Researcher: The target is an archaeal peptidyl-tRNA hydrolase: MAYFDLRAADEYKLVVLVREDLKMTRGKIAAQTGHAVVNCLLSVMKKDSKSFERWTLNNQPIIVLRVNSEKELFEFKAILDAQSINNSVVCDAGRTEVEPGTITCMGIGPAAASVIDKITGELKML

The starting antibody Fv, numbered sequentially along each chain, is: VH: QVQLVQSGAEVKKPGASVKVSCKAFGYTSTRDFIHWVRQAPGQGLEWVGWIFPGFGATNYAQKFQGRVTMTRDTSISTAYMELSRLRSDDTAVYYCARSRMGEDGGYIWGQGTMVTVSS VL: DIQMTQSPSSVSASVGDRVTIACRASESISKYLNWYQQRPGKAPQLLIYAASNLESGVPSRFSGSGSGTDFTLTINSLQPEDFATYYCQQNKNLPLTFGGGTKLEIK

Folding the sequences together gives this model.
């Protein structure tokens, strides 16, 4: 009880949007999600250490959601950039079933759940 | 069925500002974009920018950056475009149009608002 | 910015003719290309989205094709109501950009 804010609006999470249309294998999705998380954390630790600290204190929640196209993913990116929300797009290195340079997923945050949910809250879990 | 209804025609002098409204009737979504597109007399279509009313996030074409402001009032399902420091080459019909995130079709256009800038 | 080049700028045709309008993007836009019809004094109306899909309520005499940089709108068996201006538009990247338009006139 002593270490958390009783107001749910202060909860921090990291979201990964994964392109379901690519029909990646479970192992590939896991690896791409890992890249997205790492890229977001490397950025946020330098640019917004308080968000990183709050996320860590909340036991590092990660939510994986699906999108249906590259265009939809970049529409989300345009909104996130306009709101100055940390994000990172992941490209495949080309050693798997998808073409090299393919945009596979995007990491978002970590940031306040109340903010992220307004943008991604209607997306389905993977 | 969604309908977009825009405010009436405006006549302005150079240097003034204009604010055009676009009210949505029918089903709307937090995933809708409201675009603004203009057409000078006898000319083609030119994208001005969009607002994402759910957040008020905006993106403007570079040509209009610094002169255009897009806002919304979600309580009345209305988006606004304000263009400042008007000049004669801003004379055009200004359209609003709705698209929905993640969808390729389903663009719905307002009837247009004529803005005339003359001395 | 992605430049959209439309040709021809105008075409004269008769009712019953087949007309083809071309649109070229300065870089690949995949399939993210819309076609609009604009009658005089009216707002544009969406005809074709994602290069080849007919919007609801659009007659089947309209068809679209292409991907990448080269796209075509085809109107089979022109009708009197088809005499209008046609615009292509890419919606892959911001800023969204339009072709210069093609005015279709009765011969």
């Amino acid at each position: 009880m002593a270490y958390f804010d009783l107001r749910a609006a202060d909860e921090y999470k990291l979201v990964v949007l994964v392109r379901e249309d690519l029909k990646m294998t479970r192992g590939k999705i896991a690896a791409q999600t890992g890249h997205a998380v790492v890229n977001c954390l490397l950025s946020v630790m330098k640019k917004d250490s308080k968000s990183f600290e709050r996320w860590t204190l909340n036991n590092q929640p990660i939510i994986v959601l699906r999108v249906n196209s590259e265009k939809e993913l970049f529409e989300f990116k345009a909104i996130l950039d306009a709101q100055s929300i940390n994000n990172s797009v992941v490209c495949d290195a080309g050693r798997t079933e998808v073409e090299p340079g393919t945009i596979t997923c995007m990491g978002i945050g970590p940031a306040a759940a109340s903010v992220i949910d307004k943008i991604t809250g209607e997306l389905k879990m993977l | 069925q969604v309908q977009l209804v825009q405010s009436g025609a405006e006549v302005k002098k150079p240097g003034a500002s204009v604010k055009v409204s676009c009210k949505a009737f029918g089903y709307t979504s937090t995933r809708d974009f409201i675009h603004w597109v203009r057409q000078a007399p006898g000319q083609g279509l030119e994208w001005v920018g969009w607002i994402f009313p759910g957040f008020g996030a905006t993106n403007y074409a570079q040509k209009f950056q610094g002169r255009v402001t897009m806002t919304r009032d979600t309580s009345i399902s209305t988006a606004y475009m304000e263009l400042s420091r008007l000049r004669s080459d801003d004379t055009a019909v200004y359209y609003c149009a709705r698209s929905r995130m993640g969808e390729d079709g389903g663009y719905i256009w307002g009837q247009g608002t004529m803005v005339t800038v003359s001395s | 910015d992605i430049q959209m080049t439309q040709s021809p700028s105008s075409v004269s045709a008769s009712v019953g003719d087949r007309v083809t309008i071309a649109c070229r993007a300065s870089e690949s836009i995949s399939k993210y290309l819309n076609w609009y019809q604009q009658r005089p004094g009216k707002a544009p109306q969406l005809l074709i989205y994602a290069a080849s899909n007919l919007e609801s309520g659009v007659p089947s005499r309209f068809s679209g094709s292409g991907s990448g940089t080269d796209f075509t709108l085809t109107i089979n068996s022109l009708q009197p109501e088809d005499f209008a201006t046609y615009y292509c538009q890419q919606n892959k990247n911001l800023p969204l950009t339009f072709g210069g338009g093609t005015k279709l006139e009765i011969k």

Modeller: All structures and binding outcomes here are computed predictions, with no experimental support.

Researcher: Does heavy-chain E103K compromise binding relative to the starting design?

Modeller: No, predicted binding is about the same, so the start remains the incumbent. In CDR-H3, E103 only grazes target K71. The lysine makes a backbone hydrogen bond to it, with no evident benefit.

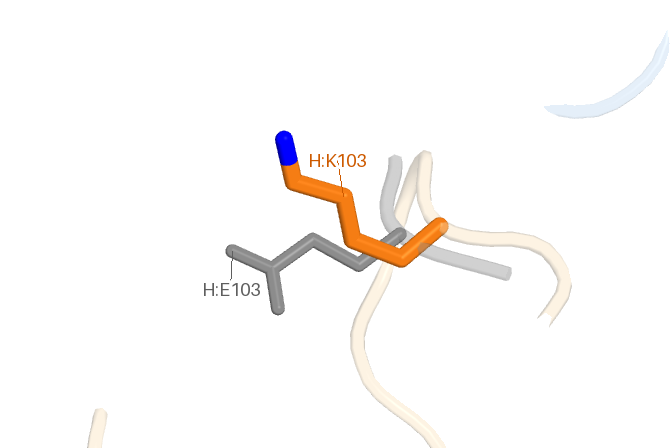
Heavy-chain E103K, with the old side chain gray and the new one orange; target residues, blue elsewhere, are too distant to appear. Each close-up shows one of several predicted models, with close polar atoms joined by dashes; some don't hold up in repeat predictions, and the text doesn't count them.

Researcher: Do heavy-chain G54K, E103K and D104Y reduce affinity?

Modeller: No, predicted affinity increases, and this becomes the incumbent. Position 54 in CDR-H2, previously without a stable contact, gains a salt bridge to target E122. K103 again makes its backbone bond to target K71, while Y104 packs against that lysine in place of the aspartate's salt bridge.

Heavy-chain F55 also gains a backbone hydrogen bond to target Q83. Light-chain Y32 and N91 stop packing against target K71, and Y32 hydrogen-bonds to target E70 instead. The new charge pair plausibly helps, but no single mutation can be credited.

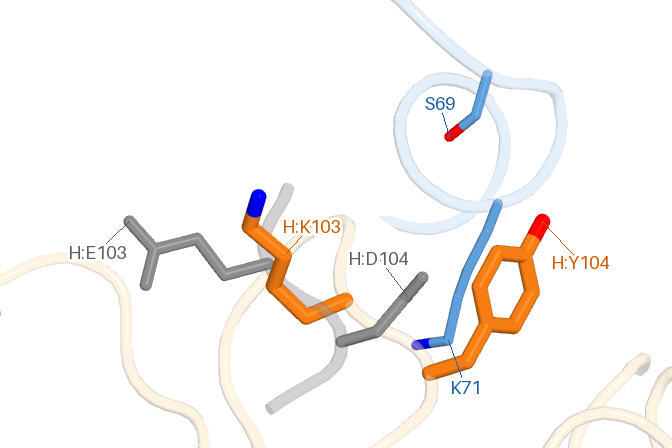
Heavy-chain D104Y and E103K beside target S69 and K71.

Researcher: Which way does binding move with heavy-chain A57L and M101Y plus light-chain K92F?

Modeller: Sharply downward in the prediction. In the incumbent, A57 rests against target I79 and Q83, M101 lies against the target's helical E75, F76 and I79, and light-chain K92 has no lasting contact. The variant cannot be placed reliably, so crowding by the larger heavy-chain residues is only a guess.

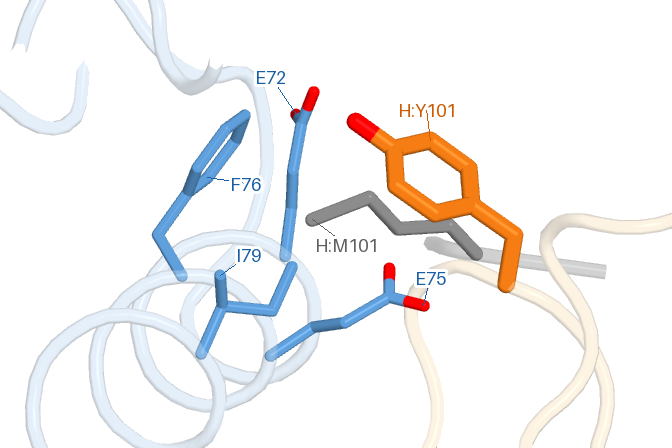
Heavy-chain M101Y with target E72, E75, F76 and I79.

Researcher: What does heavy-chain G102I do to binding?

Modeller: It severely impairs predicted binding, leaving no dependable pose. G102 makes a backbone hydrogen bond to target E75. That close approach may require glycine's small size or backbone flexibility.

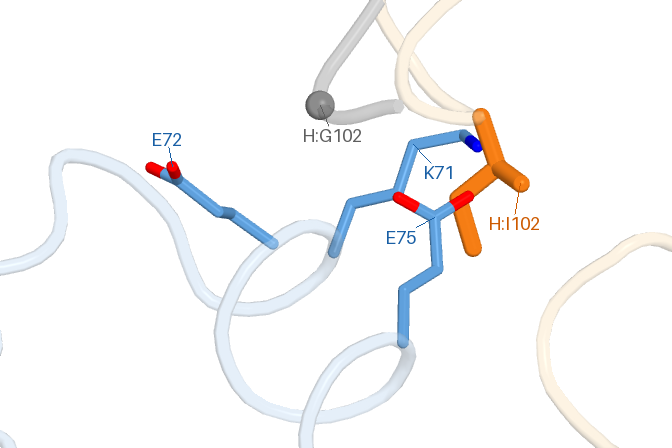
Heavy-chain G102I, overlaid on the incumbent's pose, near target K71, E72 and E75.

Researcher: Is complex formation favoured or disfavoured by heavy-chain A57W, M101R and G102K?

Modeller: Strongly disfavoured, as modelled. The mutations replace two packing residues and the glycine bonded to target E75. Positive charges might seem suited to this acidic helix, but no convincing complex emerges, perhaps because the added bulk does not fit.

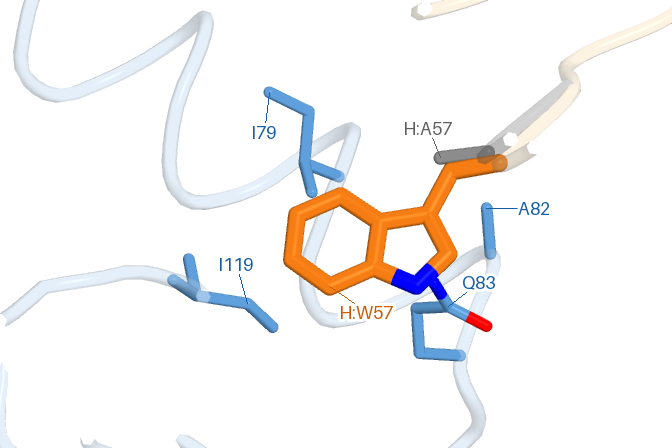
Heavy-chain A57W, overlaid on the incumbent's pose, with target I79, A82, Q83 and I119.

Researcher: Do heavy-chain S99H and K103D compromise binding relative to the incumbent?

Modeller: No, they are a predicted improvement, and both carry forward. S99 has no steady partner, whereas the longer histidine hydrogen-bonds to target E75. D103 gives up the backbone bond to target K71 and only brushes it, so the histidine seems the likelier contributor.

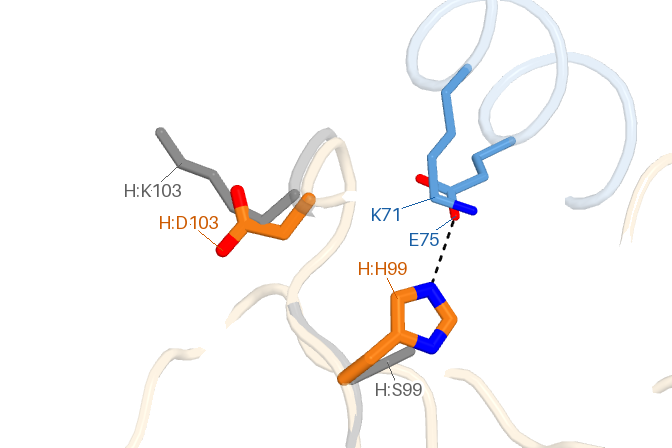
Heavy-chain S99H and K103D with target K71 and E75.

Researcher: Do heavy-chain G102T and D103G with light-chain N91S reduce affinity?

Modeller: Yes, computed affinity falls steeply, and the pose is uncertain. D103 and light-chain N91 only skim target K71, whereas G102 bonds to target E75. Losing that glycine is the main suspect, given the G102I trial.

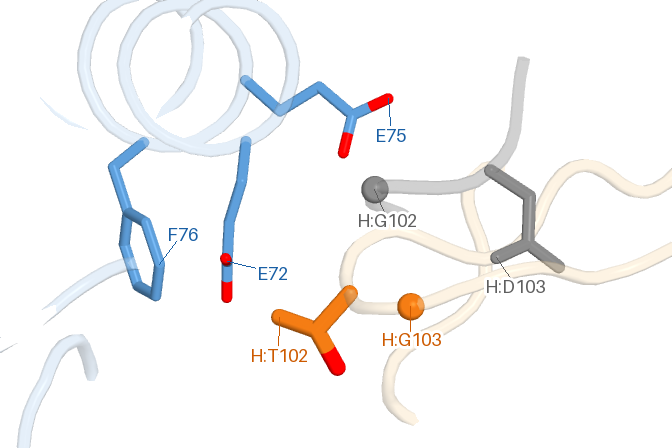
Heavy-chain G102T and D103G near target E72, E75 and F76.

Researcher: In which direction does heavy-chain H99T shift binding?

Modeller: Downward: predicted binding deteriorates. Threonine loses the hydrogen bond to target E75 and finds no steady replacement. Like serine, it is probably too short to reach.

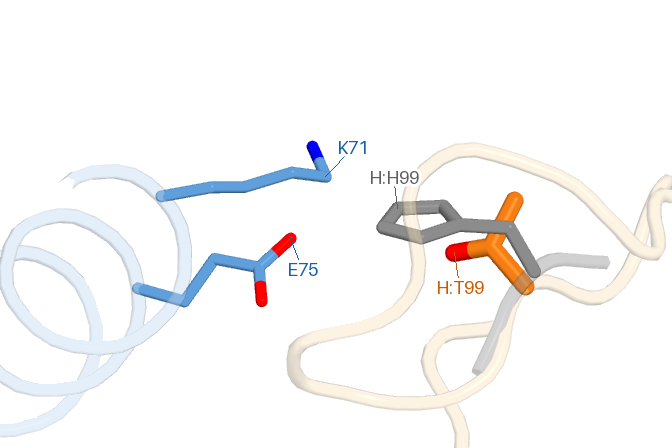
Heavy-chain H99T with target K71 and E75.

Researcher: What do heavy-chain K54R and Y104G plus light-chain L94V do?

Modeller: They impair modelled binding. Arginine keeps the salt bridge to target E122, and light-chain position 94 scarcely meets target A78 either way. Glycine removes the tyrosine's packing against target K71, the likeliest cost, though this trial does not isolate it.

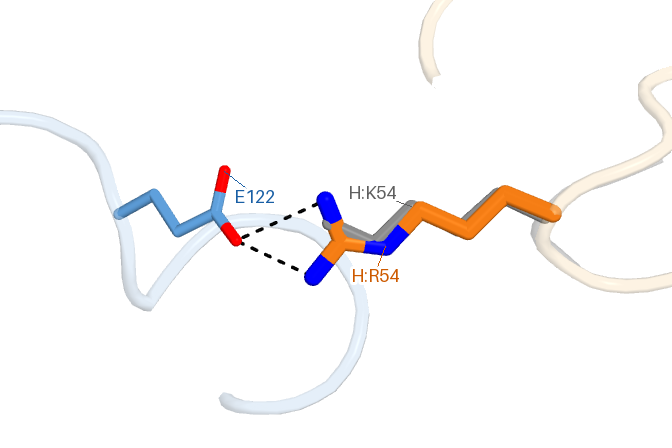
Heavy-chain K54R beside target E122.

Researcher: Do heavy-chain M101F and D103V favour or disfavour the complex?

Modeller: They strongly disfavour it in the prediction. Phenylalanine retains methionine's partners and adds target E72, while position 103 still only grazes target K71. However, heavy-chain W50 loses its packing against target I79. A rigid ring may disturb neighbours that flexible methionine accommodates, although the valine could also contribute.

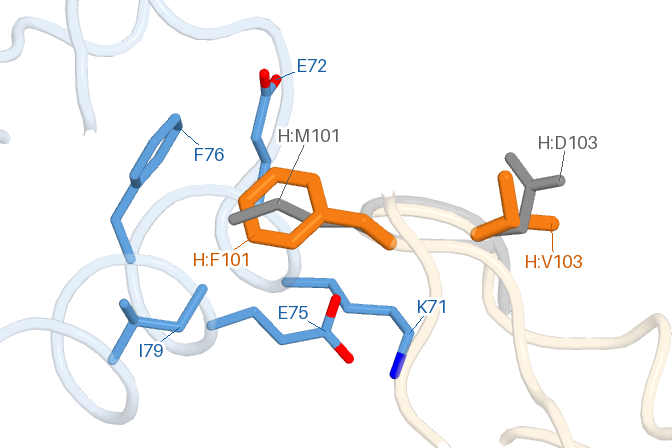
Heavy-chain M101F and D103V with target K71, E72, E75, F76 and I79.

Researcher: Does heavy-chain F55V compromise binding?

Modeller: No, predicted binding improves, giving a new incumbent. This CDR-H2 phenylalanine packs against target I79, K118 and I119, and valine keeps only K118 and I119. A compact side chain may sit more comfortably there, but the contacts alone do not explain the gain.

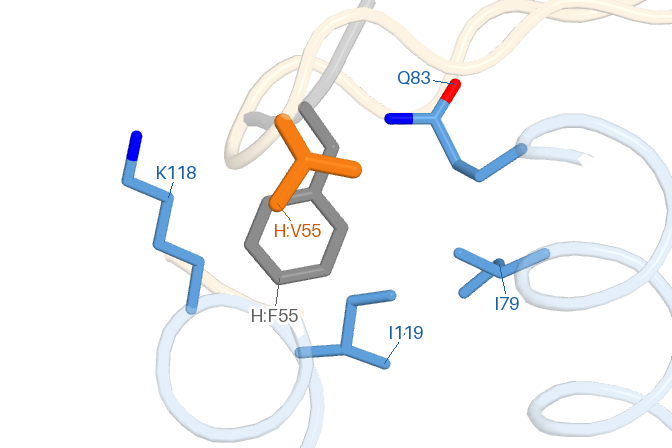
Heavy-chain F55V with target I79, Q83, K118 and I119.

Researcher: Do heavy-chain W50L, F52V and G102D reduce affinity?

Modeller: Yes, expected affinity drops greatly, with no trustworthy pose. In the incumbent, W50 covers target A78 and I79, and F52 also meets I79. Smaller residues probably weaken that hydrophobic cover, while aspartate replaces the bonding glycine with a charge that target E75 could repel.

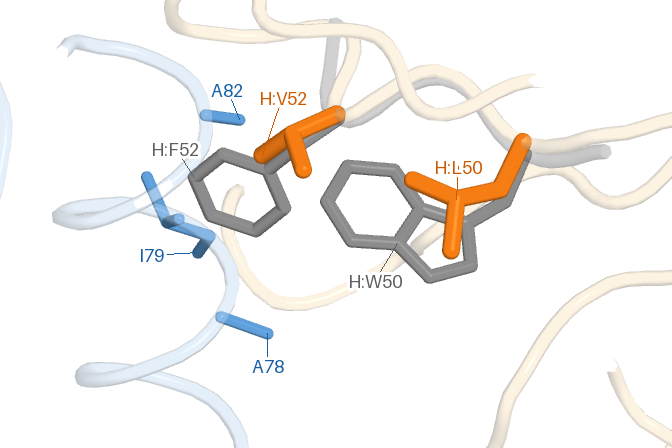
Heavy-chain W50L and F52V, overlaid on the incumbent's pose, with target A78, I79 and A82.

Researcher: Which way does binding go with heavy-chain F33Y and V55L plus light-chain Y32H?

Modeller: Far downward, by prediction. In CDR-H1, Y33 keeps the packing against target E75 and I79 and adds a hydrogen bond to the E75 backbone. Light-chain H32 preserves the bond to target E70, and heavy-chain Y104 gains contact with target S69. Heavy-chain L55 holds target I119 but loses K118. These contacts do not readily explain so large a decline.

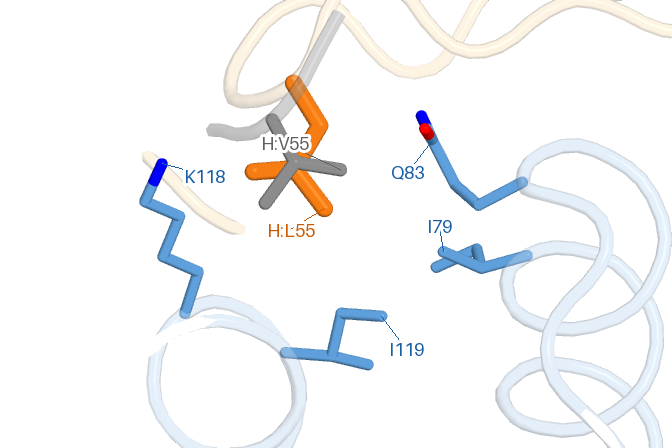
Heavy-chain V55L with target I79, Q83, K118 and I119.

Researcher: How do heavy-chain F33E, M101E and Y104E affect binding?

Modeller: They greatly impair computed binding, and the placement becomes unreliable. F33 and M101 both lie against target E75 and I79, and Y104 against target K71. Glutamates would remove nonpolar surface and bring negative charge to an already acidic helix, a plausible double penalty.

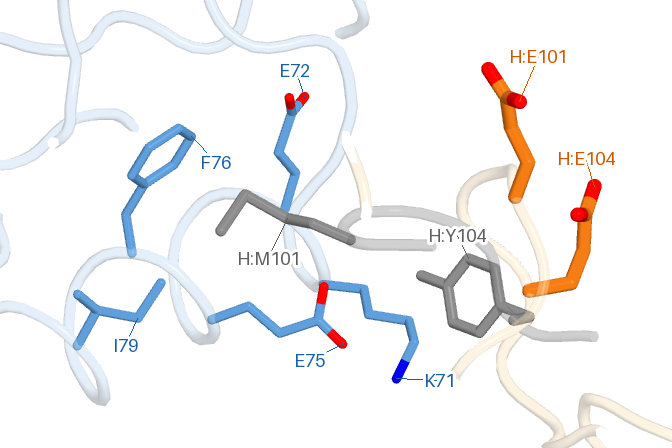
Heavy-chain M101E and Y104E, overlaid on the incumbent's pose, with target K71, E72, E75, F76 and I79.

Researcher: Is complex formation favoured or disfavoured by heavy-chain F52M and K54T?

Modeller: Strongly disfavoured, as predicted. Methionine still contacts target I79, but threonine loses the salt bridge to target E122 and merely brushes target K118. The missing charge pair probably matters.

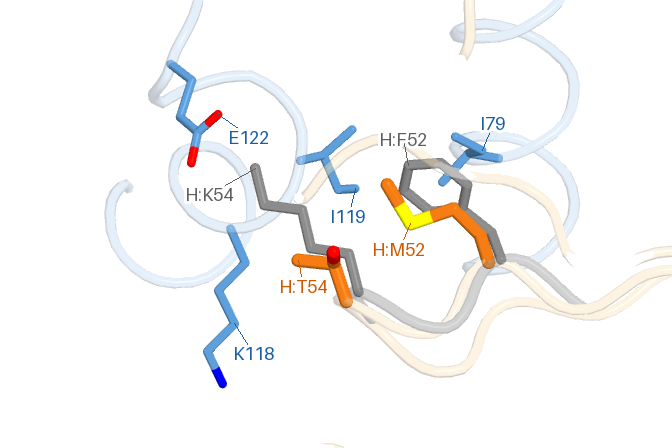
Heavy-chain K54T and F52M with target I79, K118, I119 and E122.

Researcher: Does heavy-chain F52M alone compromise binding?

Modeller: Yes, predicted binding is worse, so the incumbent stays. Both residues pack against target I79, but the flat ring may fit it better. The loss is smaller than with K54T included, which supports a role for the salt bridge.

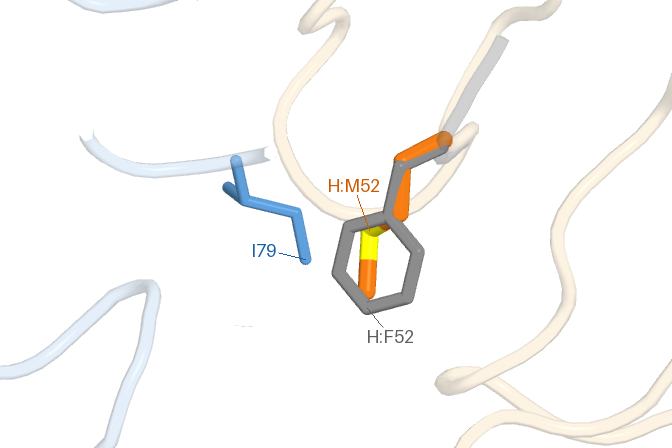
Heavy-chain F52M beside target I79.

Researcher: Which design is best overall?

Modeller: The one carrying heavy-chain G54K, F55V, S99H, E103D and D104Y. Its interface is confidently modelled, and its predicted binding is far better than the start's: VH: QVQLVQSGAEVKKPGASVKVSCKAFGYTSTRDFIHWVRQAPGQGLEWVGWIFPKVGATNYAQKFQGRVTMTRDTSISTAYMELSRLRSDDTAVYYCARHRMGDYGGYIWGQGTMVTVSS VL: DIQMTQSPSSVSASVGDRVTIACRASESISKYLNWYQQRPGKAPQLLIYAASNLESGVPSRFSGSGSGTDFTLTINSLQPEDFATYYCQQNKNLPLTFGGGTKLEIK

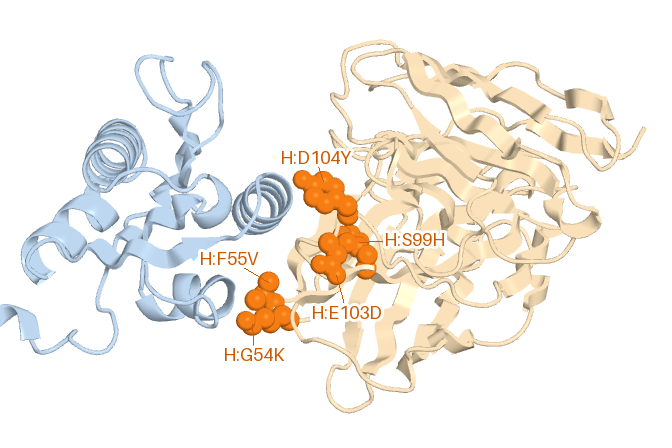
The final complex, with the target pale blue, the binder pale orange and side chains that differ from the start as orange spheres.

Researcher: What does this target want from a binder?

Modeller: The predictions favour a hydrophobic cluster around target I79, built from heavy-chain aromatics F33, W50 and F52, flexible M101 and small A57. They favour hydrogen bonds to target E75 from heavy-chain H99 and the backbone of G102.

Target E122 is best served by a positive residue at heavy-chain 54, joined in the final model by heavy-chain T30 and R31. Compact heavy-chain V55 suits target K118 and I119, heavy-chain Y104 lies against target K71, and light-chain Y32 hydrogen-bonds to target E70.

On the heavy chain, the predictions argue against replacing G102, shortening H99 or giving up the F52 ring. Aromatic or charged replacements for M101 also fare badly, though always alongside other mutations. Extra contacts alone do not ensure better predicted binding.